Biochemist: The target is lymphocyte function-associated antigen 3-like isoform X1 from Salvelinus namaycush.

Target sequence: MAVSFFWKVTIPFLAYFAVEVTGEQQYGGLGGEITLTPKVSGQPEDILWTYNGNKVVEFDGSQNVEYGRYKGRTILDWGSGALTIKGLTDADSGPYELETVVKGKLQYSHHEVDVIDDVVQPSVTCVVNNTTPENMDRTLLCSADLQPLTQFIWRSPGGSESPGLELFIPGGENQDSENQESVYTCVVKNPVSENCIVHPEGLLHW

Starting minibinder: SKEEKQVNNFRSKFNRIKAKYEAGETEDALALIKFRTRMAKDALKNYEDEKEKARLEALIAEMEAFLAKIQ

Nothing here is measured; every structure and effect is predicted.

Does R11->A with N46->R give the binder better affinity than the starting design has?

Structural biologist: Yes, predicted affinity is better, and this becomes the running best. Binder position 11 has no stable contact before or after. N46, on helix 2, has none either, but arginine there forms a salt bridge with target E58, hydrogen-bonds to Y67 and rests against V65. Its reach and charge plausibly explain the gain, though the substitutions come together.

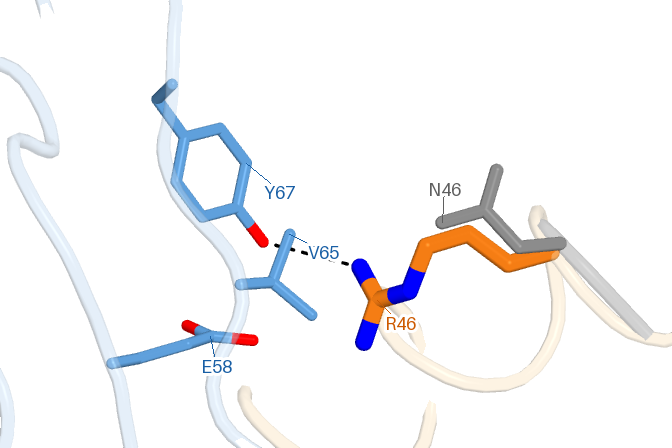
N46->R near target E58, V65 and Y67, with the old binder overlaid on the new pose, the old side chain gray, the new orange and target residues blue. These views use one predicted model apiece and draw its polar contacts as dashes; only those that persist from model to model count as bonds in the text.

Biochemist: Compared with the running best, do K2->E, K20->L and R36->Q improve binding?

Structural biologist: No, predicted binding is on a par, so they are not kept. Binder positions 2 and 20 lose hydrogen bonds with target Q63 and G104. Glutamine at 36 trades salt bridges to target E45 and D46, plus packing against V101, for a hydrogen bond to D46. That positive charge appears dispensable.

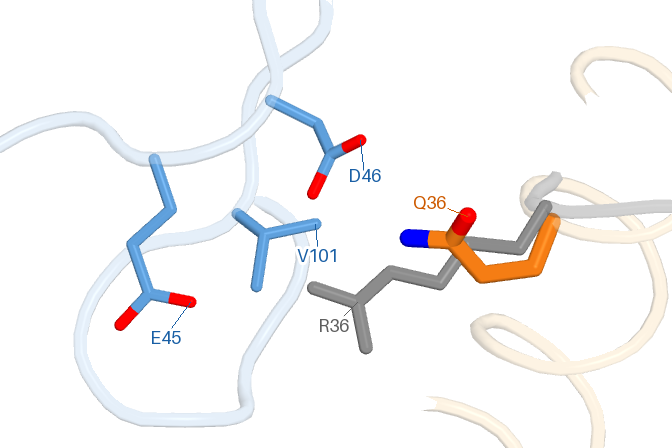
R36->Q beside target E45, D46 and V101.

Biochemist: Is the variant with Q6->S, M39->H and R46->F an improvement?

Structural biologist: No, a large predicted regression, with no reliable pose. In the running best, binder Q6 hydrogen-bonds to target D60, and binder M39 lies against target E58 and D60. Phenylalanine at 46 cannot reproduce the salt bridge to target E58, but any of the three could be responsible.

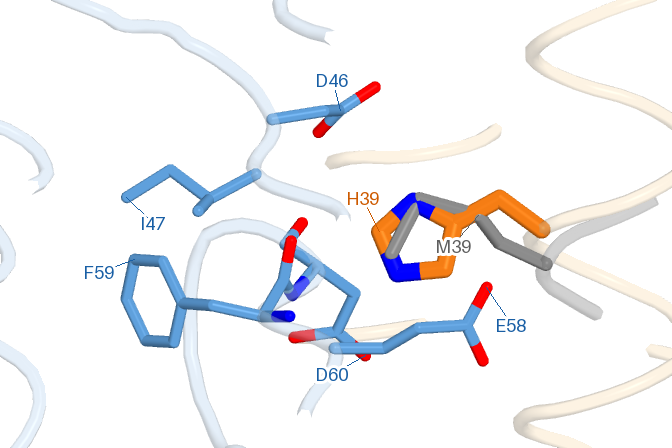
M39->H with target D46, E58 and D60.

Biochemist: Do K2->R, E3->S and K20->L give better affinity?

Structural biologist: No, computed affinity is far poorer. Hydrogen bonds with target Q63 and G104 disappear, binder position 3 stops grazing Q63, and binder R36 leaves target V101. Similar losses are tolerated in the earlier K20->L variant, so the contacts do not explain this drop.

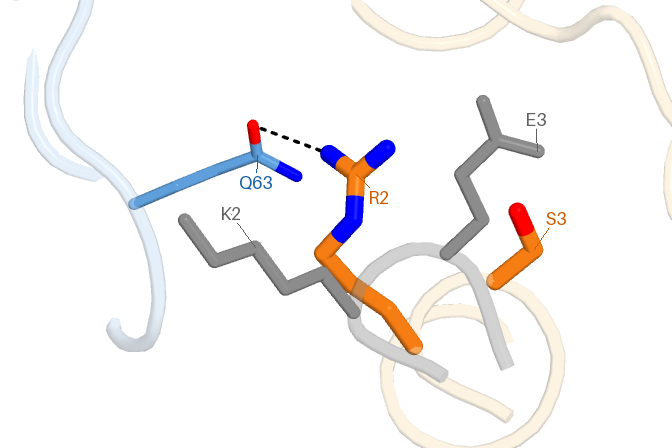
K2->R and E3->S near target Q63.

Biochemist: Does binding improve with F10->P, F35->L and R46->E?

Structural biologist: No, predicted binding declines sharply, and the binder cannot be placed with confidence. Binder F10 normally rests on target D60, and proline may distort helix 1. Leucine probably covers less of the target patch under binder F35: D46, L48, E99, V101 and L106. Glutamate at 46 would face a like charge in target E58.

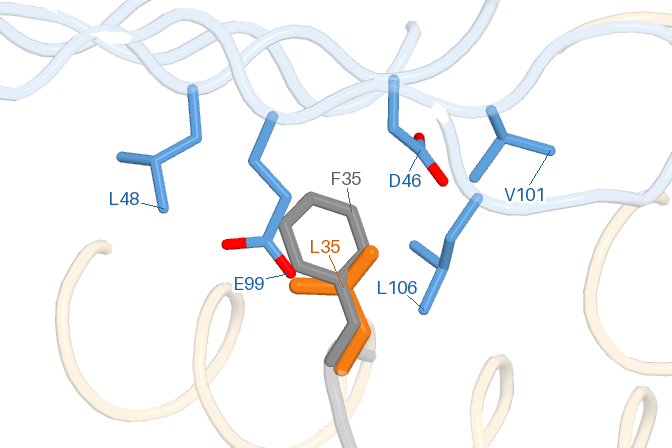
F35->L with target L48, V101 and L106.

Biochemist: Do K13->M, R36->Q and R46->M represent an improvement?

Structural biologist: No, a severe computed regression, without a dependable pose. Binder K13 ordinarily pairs with target D46 and hydrogen-bonds to the D60 backbone. Together, these substitutions remove positive partners for target E45, D46 and E58, probably more than this acidic surface tolerates.

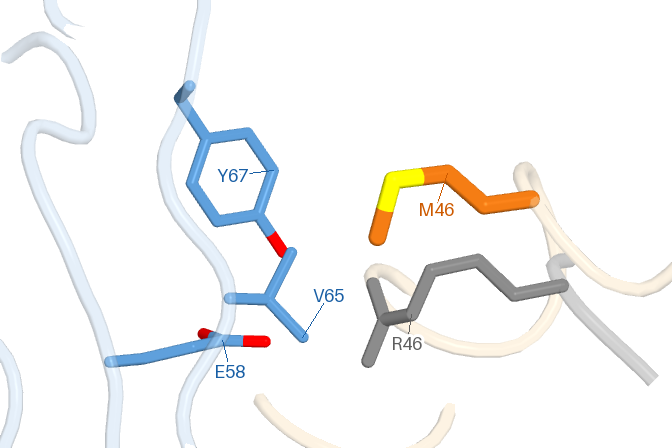
R46->M with target E58, V65 and Y67.

Biochemist: Is affinity better with N9->L and F35->H?

Structural biologist: No, it is predicted to be much poorer. Binder position 9 exchanges a hydrogen bond to the target D60 backbone for packing against G61. Histidine at 35 hydrogen-bonds to target D46 and E99 but leaves L48 and V101, and binder K13 and R46 lose their salt bridges. The new polar bonds seem insufficient compensation.

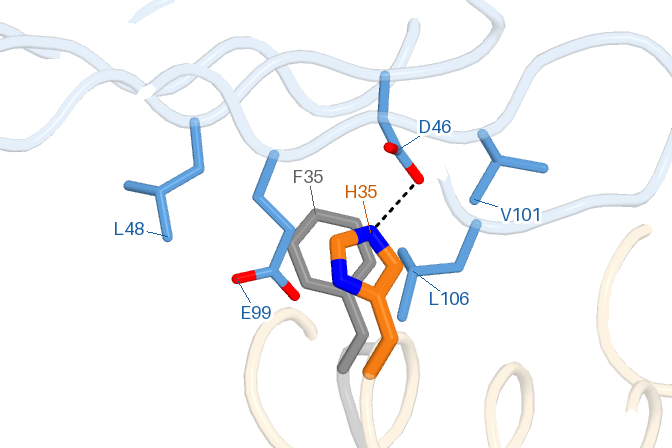
F35->H among target D46, L48, E99, V101 and L106.

Biochemist: Against the running best, do K13->R, R36->L and D42->R improve binding?

Structural biologist: No, modelled binding declines steeply, and no trustworthy pose emerges. Binder D42 pairs with target K55, so arginine could turn attraction into repulsion, despite target E58 nearby. Leucine at 36 cannot bridge to target E45 and D46, and arginine at 13 may not fit where lysine does.

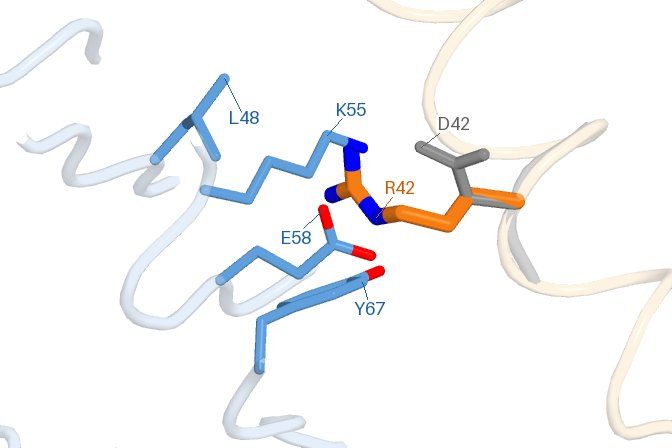
D42->R, overlaid on the earlier pose, with target K55 and E58.

Biochemist: Is the Q6->H, I17->V and K20->L variant an improvement?

Structural biologist: No, predicted binding is neither better nor worse, and the running best stays. Histidine at 6 keeps the hydrogen bond to target D60 and adds packing against S62 and Q63. Binder position 17 remains out of contact. Target G104 loses its hydrogen bond from binder K20 but gains packing from binder L32, so the changes may offset each other.

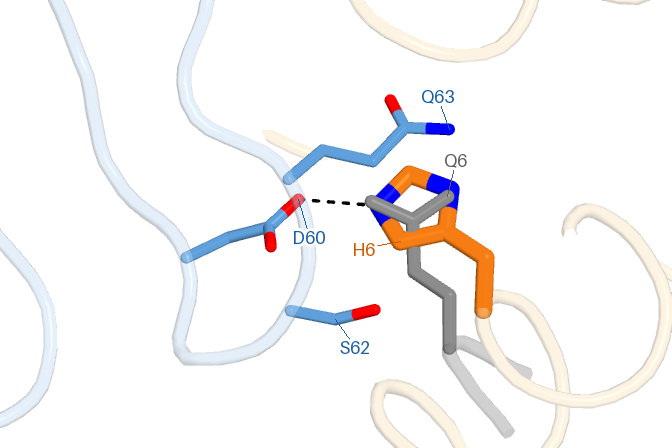
Q6->H beside target D60, S62 and Q63.

Biochemist: Do N9->R, K20->L and R36->Q give better affinity?

Structural biologist: Yes, computed affinity is better, and all three enter the running best. Arginine at 9 replaces a hydrogen bond to the target D60 backbone with a salt bridge to its side chain, and lies against S62. Binder L20 only grazes target G104, which binder L32 now contacts. Binder Q36 hydrogen-bonds to target D46, while binder M39 leaves target D60. Since K20->L and R36->Q are about neutral alongside K2->E, N9->R is the likeliest contributor, though it is not isolated.

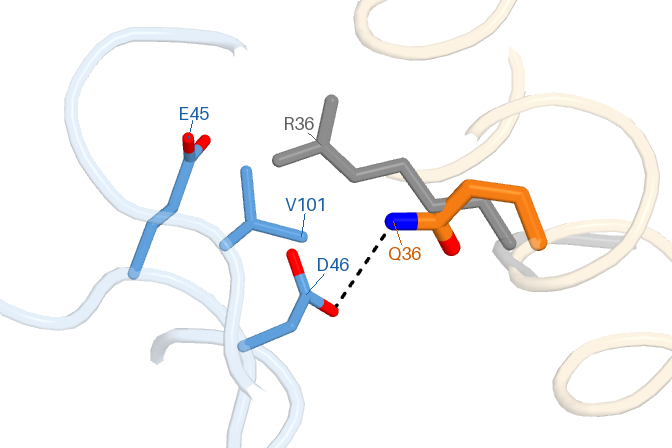
R36->Q with target E45, D46 and V101.

Biochemist: Does binding improve with K2->E, K13->R and R16->L?

Structural biologist: No, predicted binding declines greatly. Binder position 2 stays marginal, and leucine at 16 gives up a salt bridge to target E45. Arginine at 13 pairs with target E45 and D46 but loses the D60 backbone, while binder R9 and Q36 lose their polar bonds. Keeping the charge while changing the shape may disturb this network.

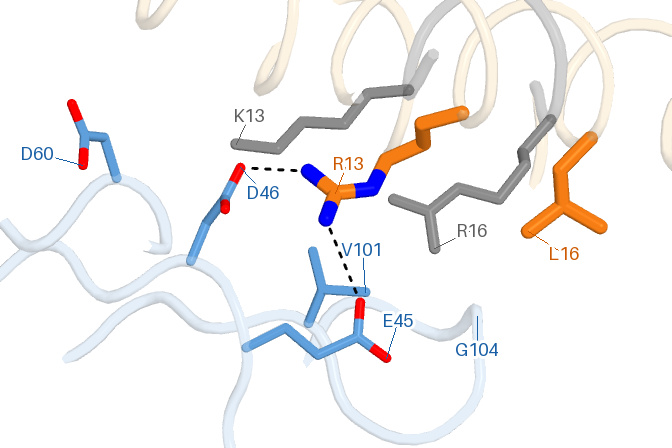
K13->R and R16->L with target E45, D46, D60 and G104.

Biochemist: Do K2->E, R16->K and M39->Q represent an improvement?

Structural biologist: Yes, a predicted improvement, and this becomes the running best. Methionine at 39 merely rests against target E58, whereas glutamine hydrogen-bonds to both K55 and E58. An amide both donates and accepts, which may suit that oppositely charged pair. Binder positions 2 and 16 lose a glancing touch on target Q63 and a salt bridge to E45, respectively. Binder A31 gains target L106, and binder R46 shifts its packing from target V65 to Y67. No substitution can take sole credit.

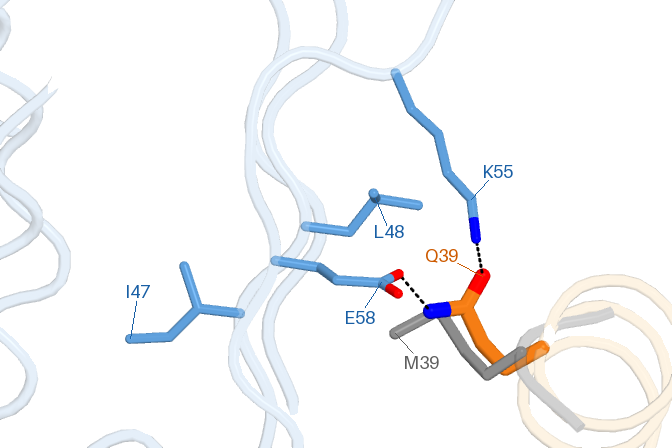
M39->Q beside target K55 and E58.

Biochemist: Is affinity better with K13->Y, R38->A and Q39->L?

Structural biologist: No, expected affinity is far poorer, and the pose is uncertain. The new side chains cannot form the salt bridges to target D46 and E99, or the hydrogen bonds to K55 and E58. Leaving those charges without partners is the probable cost.

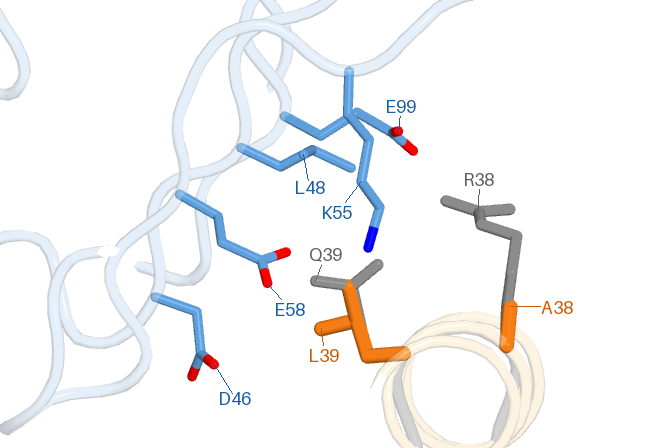
Q39->L and R38->A, overlaid on the earlier pose, with target K55, E58 and E99.

Biochemist: Compared with the running best, do R9->H, L32->E and R38->M improve binding?

Structural biologist: No, computed binding declines heavily, and the binder sits differently. Salt bridges to target D60 and E99 vanish, with histidine at 9 now against target G53. Binder position 32 leaves target V101 and G104 for Y108 and H110, close to the like charge of E97. A carboxylate probably suits leucine's nonpolar site poorly.

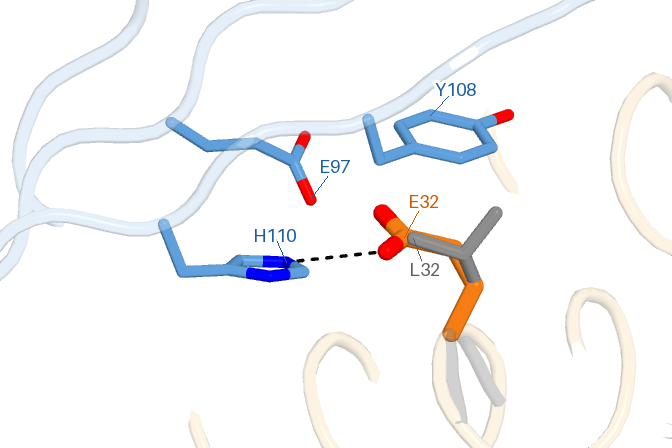
L32->E with target E97, Y108 and H110, the old binder overlaid on the new pose.

Biochemist: Is the R9->I, F35->W and R46->L variant an improvement?

Structural biologist: No, a predicted regression. Tryptophan keeps phenylalanine's contacts and adds a hydrogen bond to target E99. However, binder I9 and L46 only brush the target, giving up salt bridges to its D60 and E58, and binder Q39 loses its bond to E58. Those losses seem likelier causes than the larger ring.

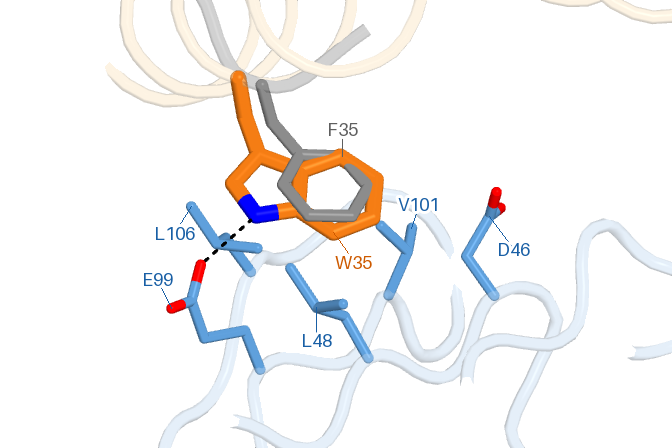
F35->W among target L48, E99, V101 and L106.

Biochemist: Do Q6->N, K13->R and R46->L give better affinity?

Structural biologist: No, modelled affinity is much poorer, with no convincing pose. Binder Q6 only skims target D60 and Q63 in the running best. More plausible causes are losing the charge that pairs with target E58 and altering the lysine that links target D46 and D60.

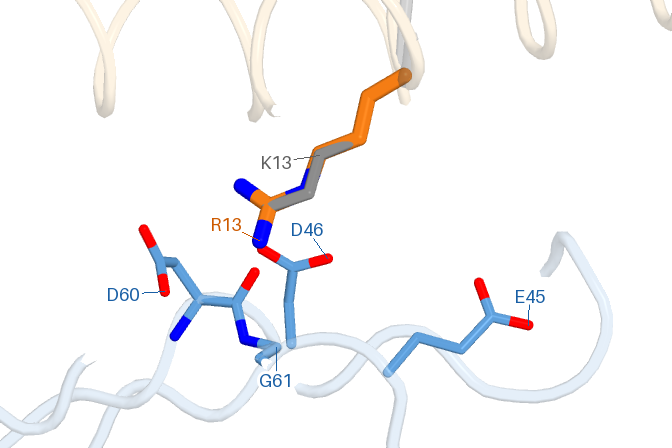
K13->R, overlaid on the earlier pose, with target E45, D46 and D60.

Biochemist: Does binding improve with R9->N, E27->K and Q36->L?

Structural biologist: No, predicted binding declines sharply. Asparagine at 9 holds the target D60 backbone but cannot form the salt bridge, and leucine at 36 loses the hydrogen bond to target D46. Binder position 27 has no stable contact either way. Binder F35 also leaves target L48, and binder R46 loses target E58, suggesting wider loosening.

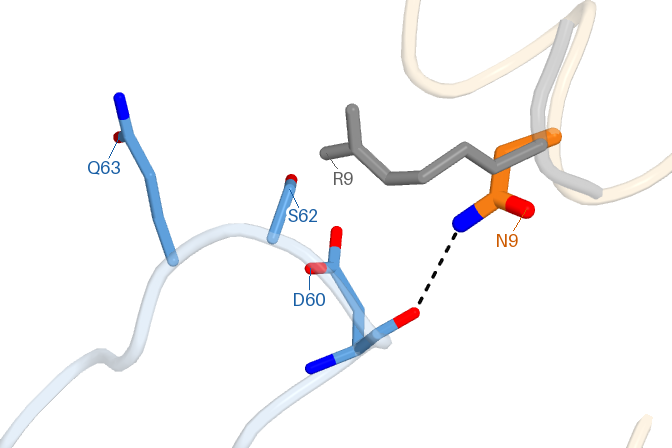
R9->N near target D60, S62 and Q63.

Biochemist: Which design is best overall?

Structural biologist: The one carrying N9->R, R11->A, K20->L, R36->Q, N46->R, K2->E, R16->K and M39->Q. It is predicted to bind far better than the start, with a confidently modelled interface.

Final sequence: SEEEKQVNRFASKFNKIKALYEAGETEDALALIKFQTRQAKDALKRYEDEKEKARLEALIAEMEAFLAKIQ

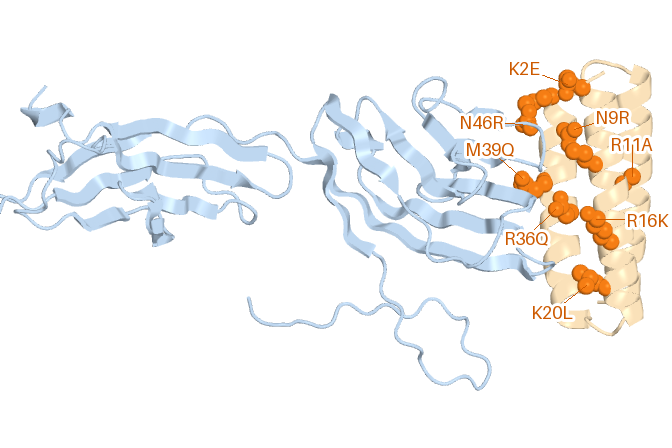
The final complex, with the target pale blue, the binder pale orange and side chains that differ from the start as orange spheres.

Biochemist: What does this target want from a binder?

Structural biologist: The predictions favor a small hydrophobic center surrounded by matched polar groups. On binder helix 2, aromatic F35 covers target L48, V101 and L106, supported by nonpolar binder A31 and L32. Around them, binder R9, K13, R38 and R46 pair with target D60, D46, E99 and E58, respectively. Binder D28 and D42 meet target K105 and K55. Glutamine suits binder positions 36 and 39, hydrogen-bonding to target D46 and to K55 and E58.

They disfavor replacing binder K13, even with arginine, removing the arginines at 9, 38 or 46, placing leucine at 36 or 39, shrinking F35, charging position 32 or reversing the charge at 42. Because substitutions always come in groups, each of these preferences remains an inference.